# Antibody Fv designs against ribosomal protein L7Ae

Target, ribosomal protein L7Ae from Selenomonadaceae: MKDEKIVNLLSMAQRAGRVASGDTAAREAFSGHKAKCVILARDAAEDTKKLYRNMAEKAGIPVYEAMDKESLGNAIGKAQRAAAVLLDRGFSDALKKRLESNQ

Starting Fv, numbered sequentially along each chain: VH: EVQLVESGGGLVRPGRSLRLSCTVSGFALSLAEVSWVRQAPGKGLEWISFIDNRAGGLTKEYAASVKGRFTISRDDSKNIAYLQMNSLKTEDTAVYYCTRFGGGDSDDESDSDMMVWGQGTTVTVSS VL: DIQMTQSPSSLSASVGDRVTITCRTSQDDDAIFAWYQQKPGKAPKLLIFDADFLLTGVPSRFSGSGSGTVFTLTISSLQPEDFAAYYCQQLDITSWTFGQGTRLEIK

Predicted structure:
Amino acid sequence: MKDEKIVNLLSMAQRAGRVASGDTAAREAFSGHKAKCVILARDAAEDTKKLYRNMAEKAGIPVYEAMDKESLGNAIGKAQRAAAVLLDRGFSDALKKRLESNQ
Amino acid sequence: EVQLVESGGGLVRPGRSLRLSCTVSGFALSLAEVSWVRQAPGKGLEWISFIDNRAGGLTKEYAASVKGRFTISRDDSKNIAYLQMNSLKTEDTAVYYCTRFGGGDSDDESDSDMMVWGQGTTVTVSS
Amino acid sequence: DIQMTQSPSSLSASVGDRVTITCRTSQDDDAIFAWYQQKPGKAPKLLIFDADFLLTGVPSRFSGSGSGTVFTLTISSLQPEDFAAYYCQQLDITSWTFGQGTRLEIK
Repeated sequence: MKDEKIVNLLSMAQRAGRVASGDTAAREAFSGHKAKCVILARDAAEDTKKLYRNMAEKAGIPVYEAMDKESLGNAIGKAQRAAAVLLDRGFSDALKKRLESNQ
Repeated sequence: EVQLVESGGGLVRPGRSLRLSCTVSGFALSLAEVSWVRQAPGKGLEWISFIDNRAGGLTKEYAASVKGRFTISRDDSKNIAYLQMNSLKTEDTAVYYCTRFGGGDSDDESDSDMMVWGQGTTVTVSS
Repeated sequence: DIQMTQSPSSLSASVGDRVTITCRTSQDDDAIFAWYQQKPGKAPKLLIFDADFLLTGVPSRFSGSGSGTVFTLTISSLQPEDFAAYYCQQLDITSWTFGQGTRLEIK
């Protein structure tokens, strides 16, 4: 599963302070133009997915669906999380590469 | 504007102790993880310790070469991290750098702020 | 227990040359892999994040590649300011390891 390839990356991004999760932190990241990409858990509610996709579209940044709420939360040292926002171009590029791997 | 400044280096005899300080400015230390990296004269870089932030549980790790002799700590209210070096040996002679991984609040230039280094402080352990 | 072997240990080259430095890890573990430049008397400077992401301000003649256990740093046309030491680094949740370094010298 490609999901396993991103656990270490997400944990490192959280340690670097480059992850926003939870609605307040995410909205602040978008309003401050700090959001670089969005990760949506596959089992996130459809209304939640729509909300984040709309914000990402307005910001011109990619959205990825990966993991489930439990595993996404665990990767960033939190309880269940429907979504996470990366705040750094280097981590965003690293995520893209891992999710788009053909191997 | 982000700066890390090491201090506390000097000349000491083997078996003695020193405490290094890493004073940070331009960001809140509480948001960042700190590492110490050393470089012996004419040698490469050696990571020796890190301490995570409070959100990460203040976890500490040490390289085998210093474990049991060195202790990393932090005082977030003062924006200072420390490296207590006990039972110093001649092979501990090096320039000691503190580094910050993450932290800071950089917008368009967040990648340039991901890893910030101080200028280093020199520790010489000699008879 | 991750070990990193960097090769060559030293390299002599001329301005304009293409040079390649290789770093090999003992284990493929999905860690973040970085490259640093260090000039004499200065702190190291991060050049490349996660194998191939050039940091802002790094000249485009620098490039990185690799995956799994073998990673490379390439300088496509060497400039006078590129003569320095170069280090690879593996960033993992539990440990951070540097290669032993490559000293790039003017021929």

All structures and binding effects here were computed rather than measured, and may be mistaken.

## Threonine in place of VH Asp107, proline in place of VL Ile32

VH Asp107 only grazed target Lys34, whereas VL Ile32 rested against target Leu9, Met12 and Phe91. What this candidate did to predicted binding, relative to the start, was reduce it.

Threonine stayed peripheral, and proline kept only Met12. Poorer coverage of that hydrophobic patch was the likelier cause, though the changes were not separated.

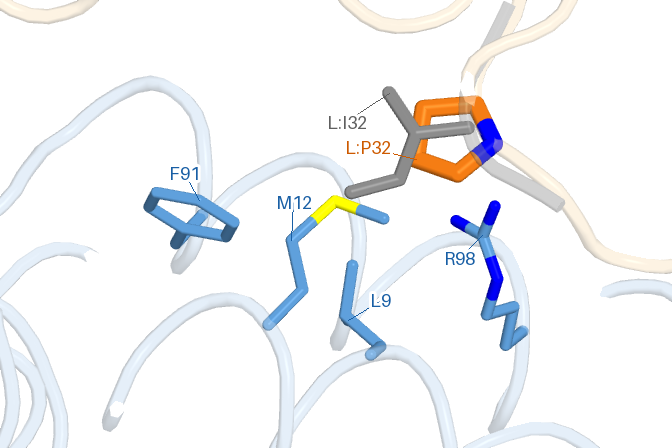
Proline in place of VL Ile32 near target Leu9, Met12 and Phe91, with the old side chain gray, the new one orange and target residues blue. In every panel, a dashed line is a polar contact in that particular model; the discussion ignores those that don't recur across predictions.

## Tyrosine in place of VL Phe53

The phenylalanine lay against target Arg89, Gly90 and Asp93. Tyrosine here was expected to leave affinity about intact, and was not adopted.

Its ring met the same residues, so the hydroxyl apparently added little.

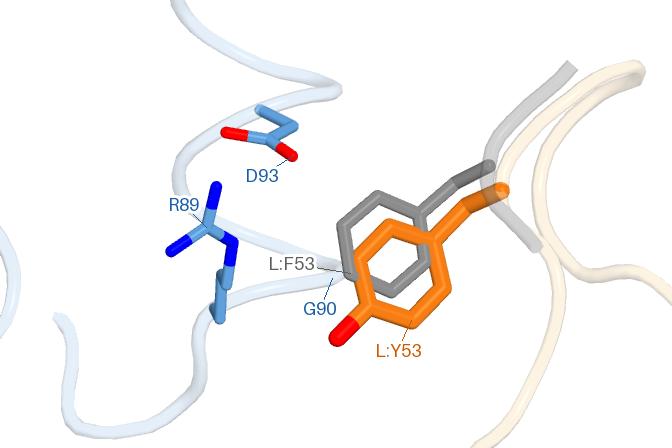
Tyrosine in place of VL Phe53, beside target Arg89, Gly90 and Asp93.

## Leucine in place of VH Gly56

This CDR-H2 glycine had no lasting contact with the target. The prediction for the leucine candidate was better binding, and it became the running best.

Leucine settled against target Gln14 and Arg15, probably burying the aliphatic parts of their side chains. Meanwhile, Arg15 switched its salt bridge from VH Glu33 to VH Asp52.

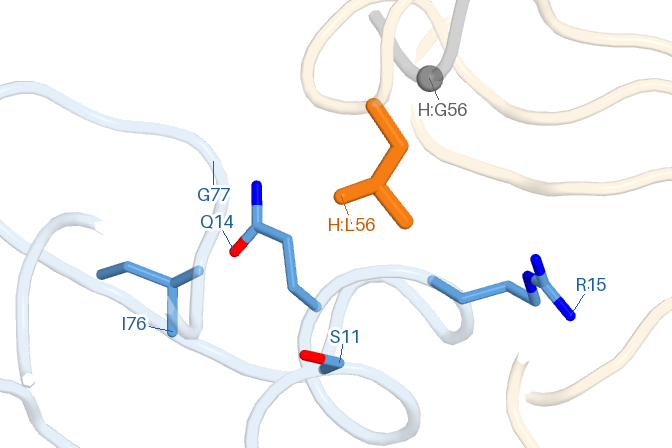
Leucine in place of VH Gly56, with target Gln14, Arg15 and Ile76.

## Glutamate in place of VL Asp50, valine in place of VL Ile93

VL Asp50 touched target Ala94 and paired with Lys97 and Arg98. VL Ile93 contacted target Ser11, Met12 and Arg15, with backbone hydrogen bonds to Asn8 and Arg15. These changes, placed in the running best, shifted predicted binding unfavorably.

Glutamate lost Lys97, while valine kept the hydrogen bonds but packed only against Met12. Either altered length could have spoiled the fit.

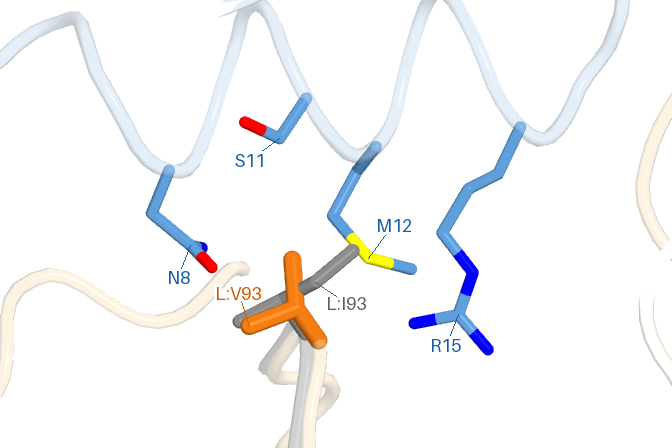
Valine in place of VL Ile93, with target Asn8, Ser11, Met12 and Arg15.

## Glycine in place of VL Phe49

This framework phenylalanine covered target Gly90 and Phe91. Glycine here worsened modelled binding greatly.

The complex could not be placed reliably, leaving its contacts uncertain. Removing the ring plausibly emptied an important hydrophobic site.

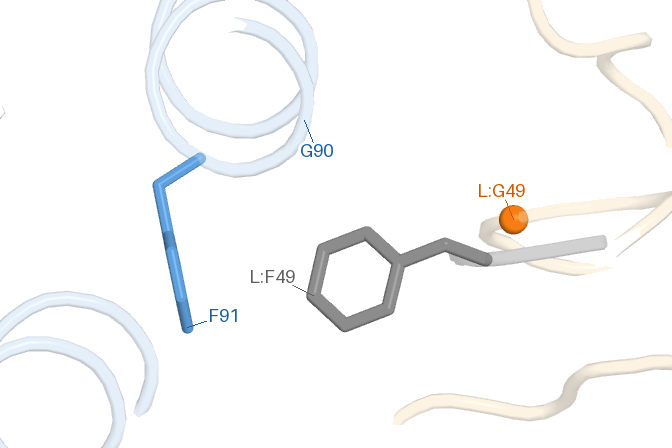
Glycine in place of VL Phe49, laid onto the earlier design's pose beside target Gly90 and Phe91.

## Leucine in place of VL Phe49, asparagine in place of VL Asp92

VL Phe49 sat on target Gly90 and Phe91, while VL Asp92 merely brushed target Asn8, Met12 and Arg15. With these changes, predicted binding weakened sharply.

Asparagine remained marginal, and leucine made no stable contact. Together with the glycine result, this suggested that the ring's reach mattered.

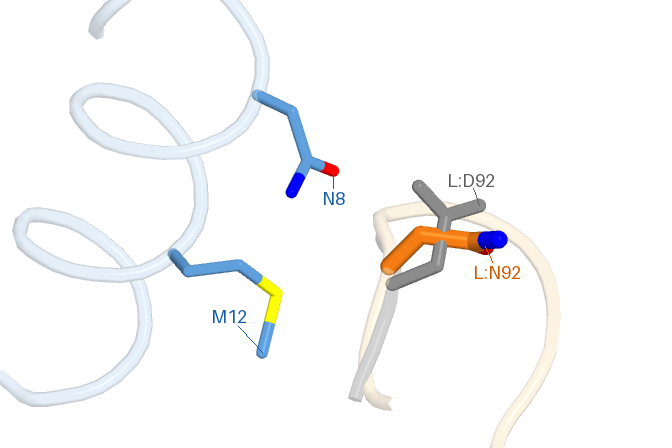
Asparagine in place of VL Asp92, near target Asn8 and Met12.

## Tryptophan in place of VH Asn53, valine in place of VH Arg100

VH Asn53 hydrogen-bonded to the backbone of target Gln14 and Arg15, and VH Arg100 had no consistent partner. The pair's effect on computed binding was to reduce it.

Tryptophan leaned on target Gly17, and valine stayed clear of the target. The new packing may not have repaid the lost hydrogen bonds, although an indirect effect of valine remained possible.

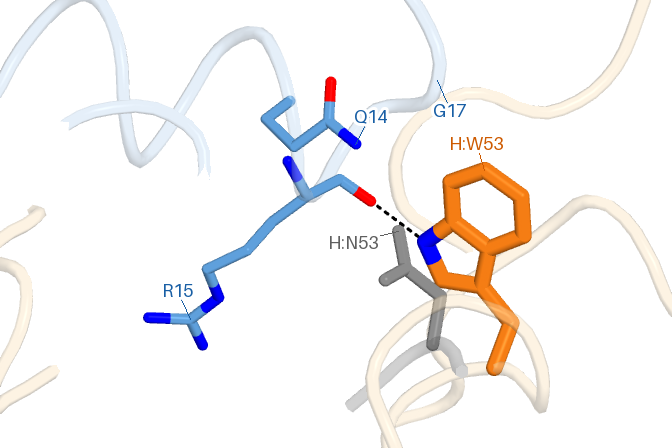
Tryptophan in place of VH Asn53, with target Gln14, Arg15 and Gly17.

## Asparagine in place of VH Gly104

This CDR-H3 glycine lightly touched target Arg18. Asparagine was expected to leave affinity essentially unchanged, and was not carried forward.

It gained a backbone hydrogen bond to Arg18, perhaps merely replacing one with water.

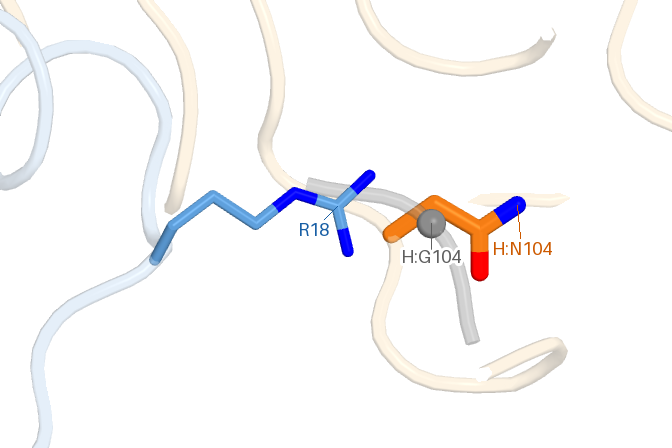
Asparagine in place of VH Gly104, beside target Arg18.

## Tryptophan in place of VH Phe50, arginine in place of VH Gly102

VH Phe50 pressed against target Arg15, and VH Gly102 skimmed target Ala16 and Arg18. The verdict on this candidate was far weaker predicted binding.

Tryptophan retained Arg15. The new arginine packed against Ala16 and Arg18 and formed a salt bridge with target Asp88, but brought its positive charge close to Arg18. Repulsion, or crowding by either larger residue, may have outweighed the bridge.

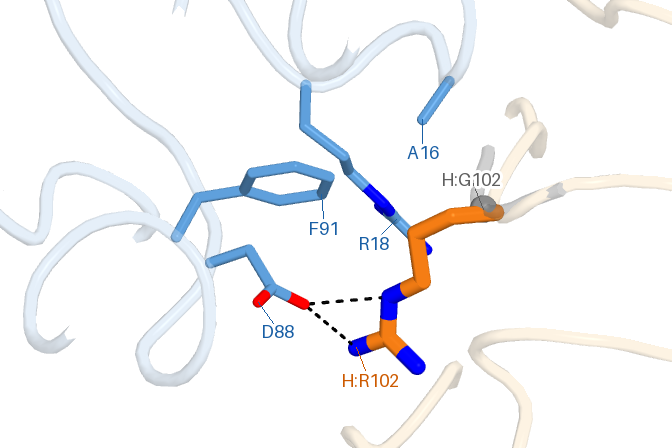
Arginine in place of VH Gly102, among target Ala16, Arg18, Asp88 and Phe91.

## Arginine in place of VH Gly104, serine in place of VH Asp108

The original residues made only glancing contact with target Arg18 and Arg89, respectively. Introduced into the running best, the changes moved modelled binding unfavorably.

Arginine approached target Lys34, and serine had no persistent contact. Both changes made the loop less negative, which probably suited this basic surface poorly.

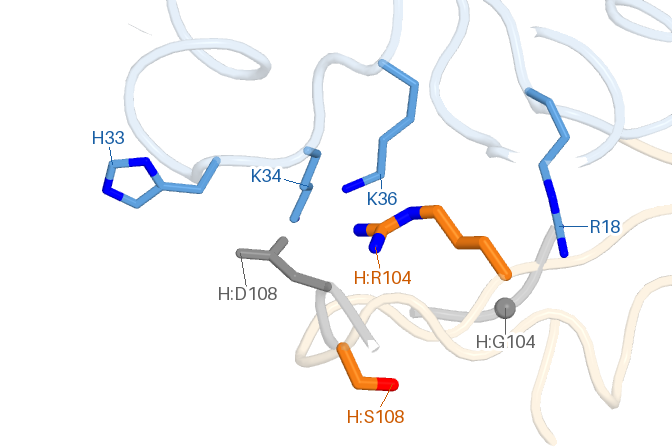
Arginine in place of VH Gly104 and serine in place of VH Asp108, with target Arg18, Lys34 and Lys36.

## Aspartate in place of VH Ala32

This CDR-H1 alanine had no regular target partner. Aspartate here worsened predicted binding.

It found no partner either, so the contacts did not explain the loss.

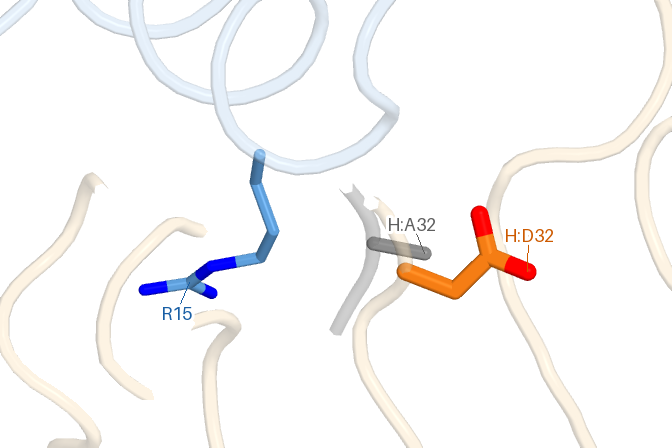
Aspartate in place of VH Ala32, shown with target Arg15.

## Serine in place of VH Leu31, isoleucine in place of VH Gly103

VH Leu31 grazed target Arg15 and Gly17, while VH Gly103 shared a backbone-to-backbone hydrogen bond with target Ala16. With these changes, predicted binding improved, and both entered the running best.

Serine only brushed Gly17. Isoleucine exchanged the hydrogen bond for packing against target Asp88, Gly90 and Phe91, a plausible hydrophobic gain that this pair alone could not establish. VH Leu56 also reached target Ile76, and VH Asp105 replaced VH Asp111 in pairing with target Arg89.

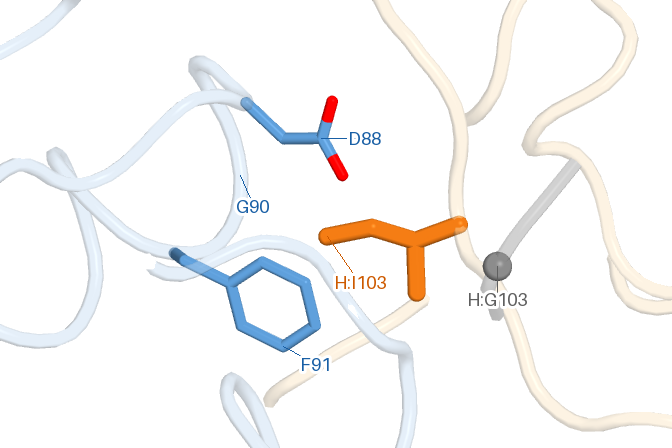
Isoleucine in place of VH Gly103 near target Asp88, Gly90 and Phe91, with the old binder laid onto the new pose.

## Glycine in place of VH Ile103

This reversal removed the side chain lying on target Asp88, Gly90 and Phe91 while keeping VH Ser31. What it did to computed binding was reduce it.

Glycine made backbone hydrogen bonds to target Ala16 and Arg18, apparently worth less than the packing. This isolated a contribution from isoleucine.

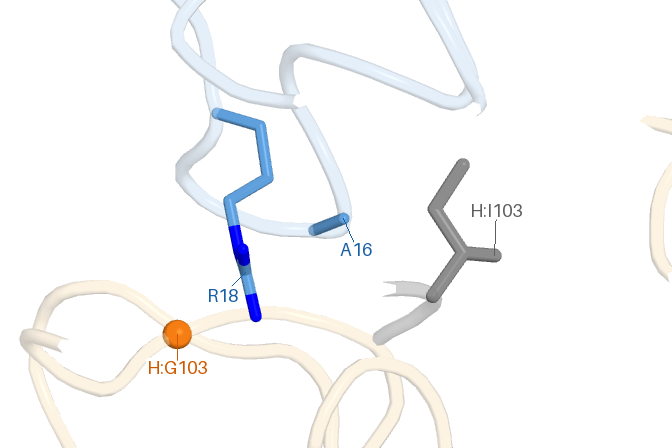
Glycine in place of VH Ile103 near target Ala16 and Arg18, with the old binder laid onto the new pose.

## Leucine in place of VH Gly104

In the running best, this glycine just reached target Asp88. Leucine here was expected to lower affinity.

It scarcely met target Arg18, and neighboring VH Ile103 lost its packing against target Asp88, Gly90 and Phe91. The added bulk may have rearranged the loop.

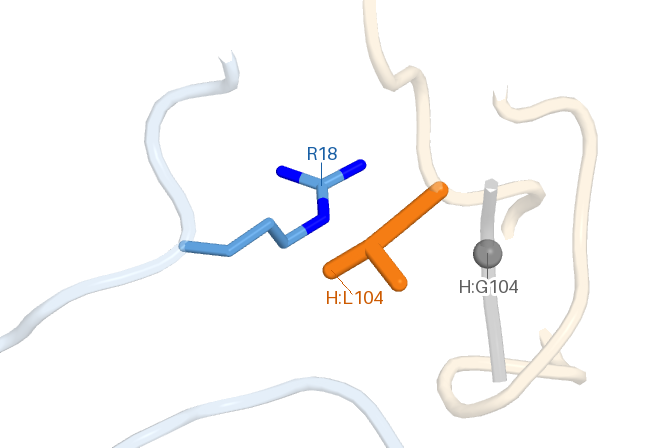
Leucine in place of VH Gly104 near target Arg18, with the old binder laid onto the new pose.

## Leucine in place of VH Gly104, methionine in place of VL Leu91

VH Gly104 bordered target Asp88. VL Leu91 touched target Met12 and made a backbone hydrogen bond to Asn8. For this candidate, the prediction was weaker binding.

The new leucine found no stable partner, and methionine kept Met12 but lost the hydrogen bond. The bridge from VH Asp105 to target Arg89 also disappeared. Since the leucine was already unfavorable alone, methionine's share was unclear.

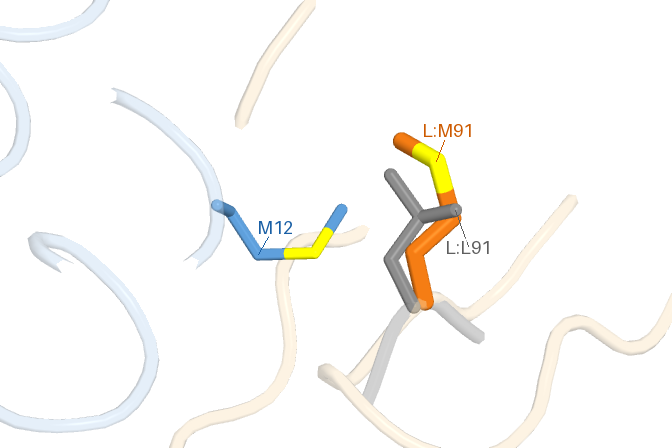
Methionine in place of VL Leu91, beside target Met12.

## Leucines in place of VH Phe101 and VH Gly104

VH Phe101 nestled against target Met12, Ala16 and Phe91, while VH Gly104 skirted target Asp88. Placed in the running best, the two leucines shifted predicted binding steeply downward.

VH Leu101 kept Met12 and Ala16 but lost Phe91. VH Leu104 reached target Asp88, Gly90 and Phe91, while VH Ile103 lost the first two. Losing the aromatic ring probably compounded a disturbed loop, though that change was never tested alone.

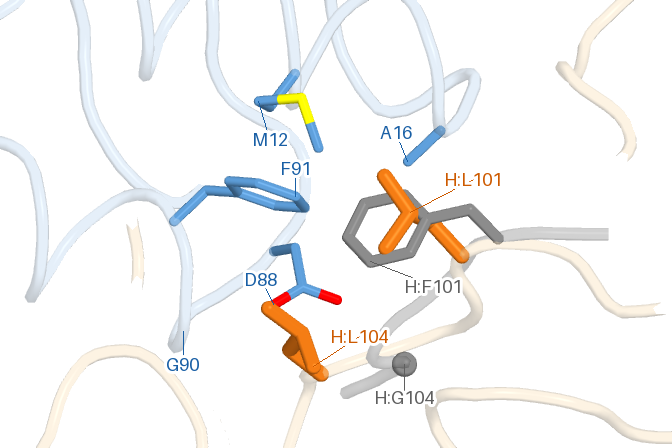
Leucines in place of VH Phe101 and VH Gly104, with target Met12, Ala16, Asp88, Gly90 and Phe91.

## The resulting design

The overall best carried serine in place of VH Leu31, leucine in place of VH Gly56 and isoleucine in place of VH Gly103. It was predicted to bind far better than the start, with a confidently modelled interface.

Final Fv: VH: EVQLVESGGGLVRPGRSLRLSCTVSGFALSSAEVSWVRQAPGKGLEWISFIDNRALGLTKEYAASVKGRFTISRDDSKNIAYLQMNSLKTEDTAVYYCTRFGIGDSDDESDSDMMVWGQGTTVTVSS VL: DIQMTQSPSSLSASVGDRVTITCRTSQDDDAIFAWYQQKPGKAPKLLIFDADFLLTGVPSRFSGSGSGTVFTLTISSLQPEDFAAYYCQQLDITSWTFGQGTRLEIK

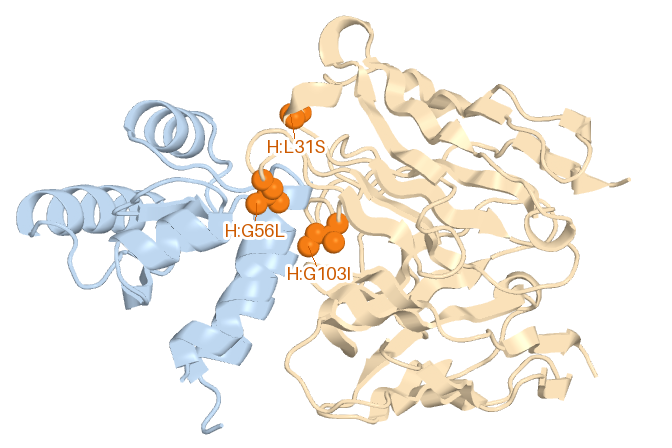
The final complex, with the target pale blue, the binder pale orange and side chains differing from the start as orange spheres.

The predictions favored hydrophobic coverage of target Met12, Gly90 and Phe91, using aromatic rings at VL 49 and probably VH 101, and isoleucines at VH 103 and probably VL 32. VL 53 accepted either phenylalanine or tyrosine. Around target Gln14 and Arg15, they favored leucine at VH 56, alongside hydrogen bonds from VH Asn53 and VL Ile93. Acidic residues met the target's positive charges: VH Asp52 at Arg15, VL Asp50 at Lys97 and Arg98, and CDR-H3 aspartates at Arg18, Lys36 and Arg89.

They disfavored a smaller residue at VL 49, aspartate at VH 32 and leucine at VH 104. On the weaker evidence of paired changes, they also argued against arginine at VH 102 or 104, close to the target's own basic residues.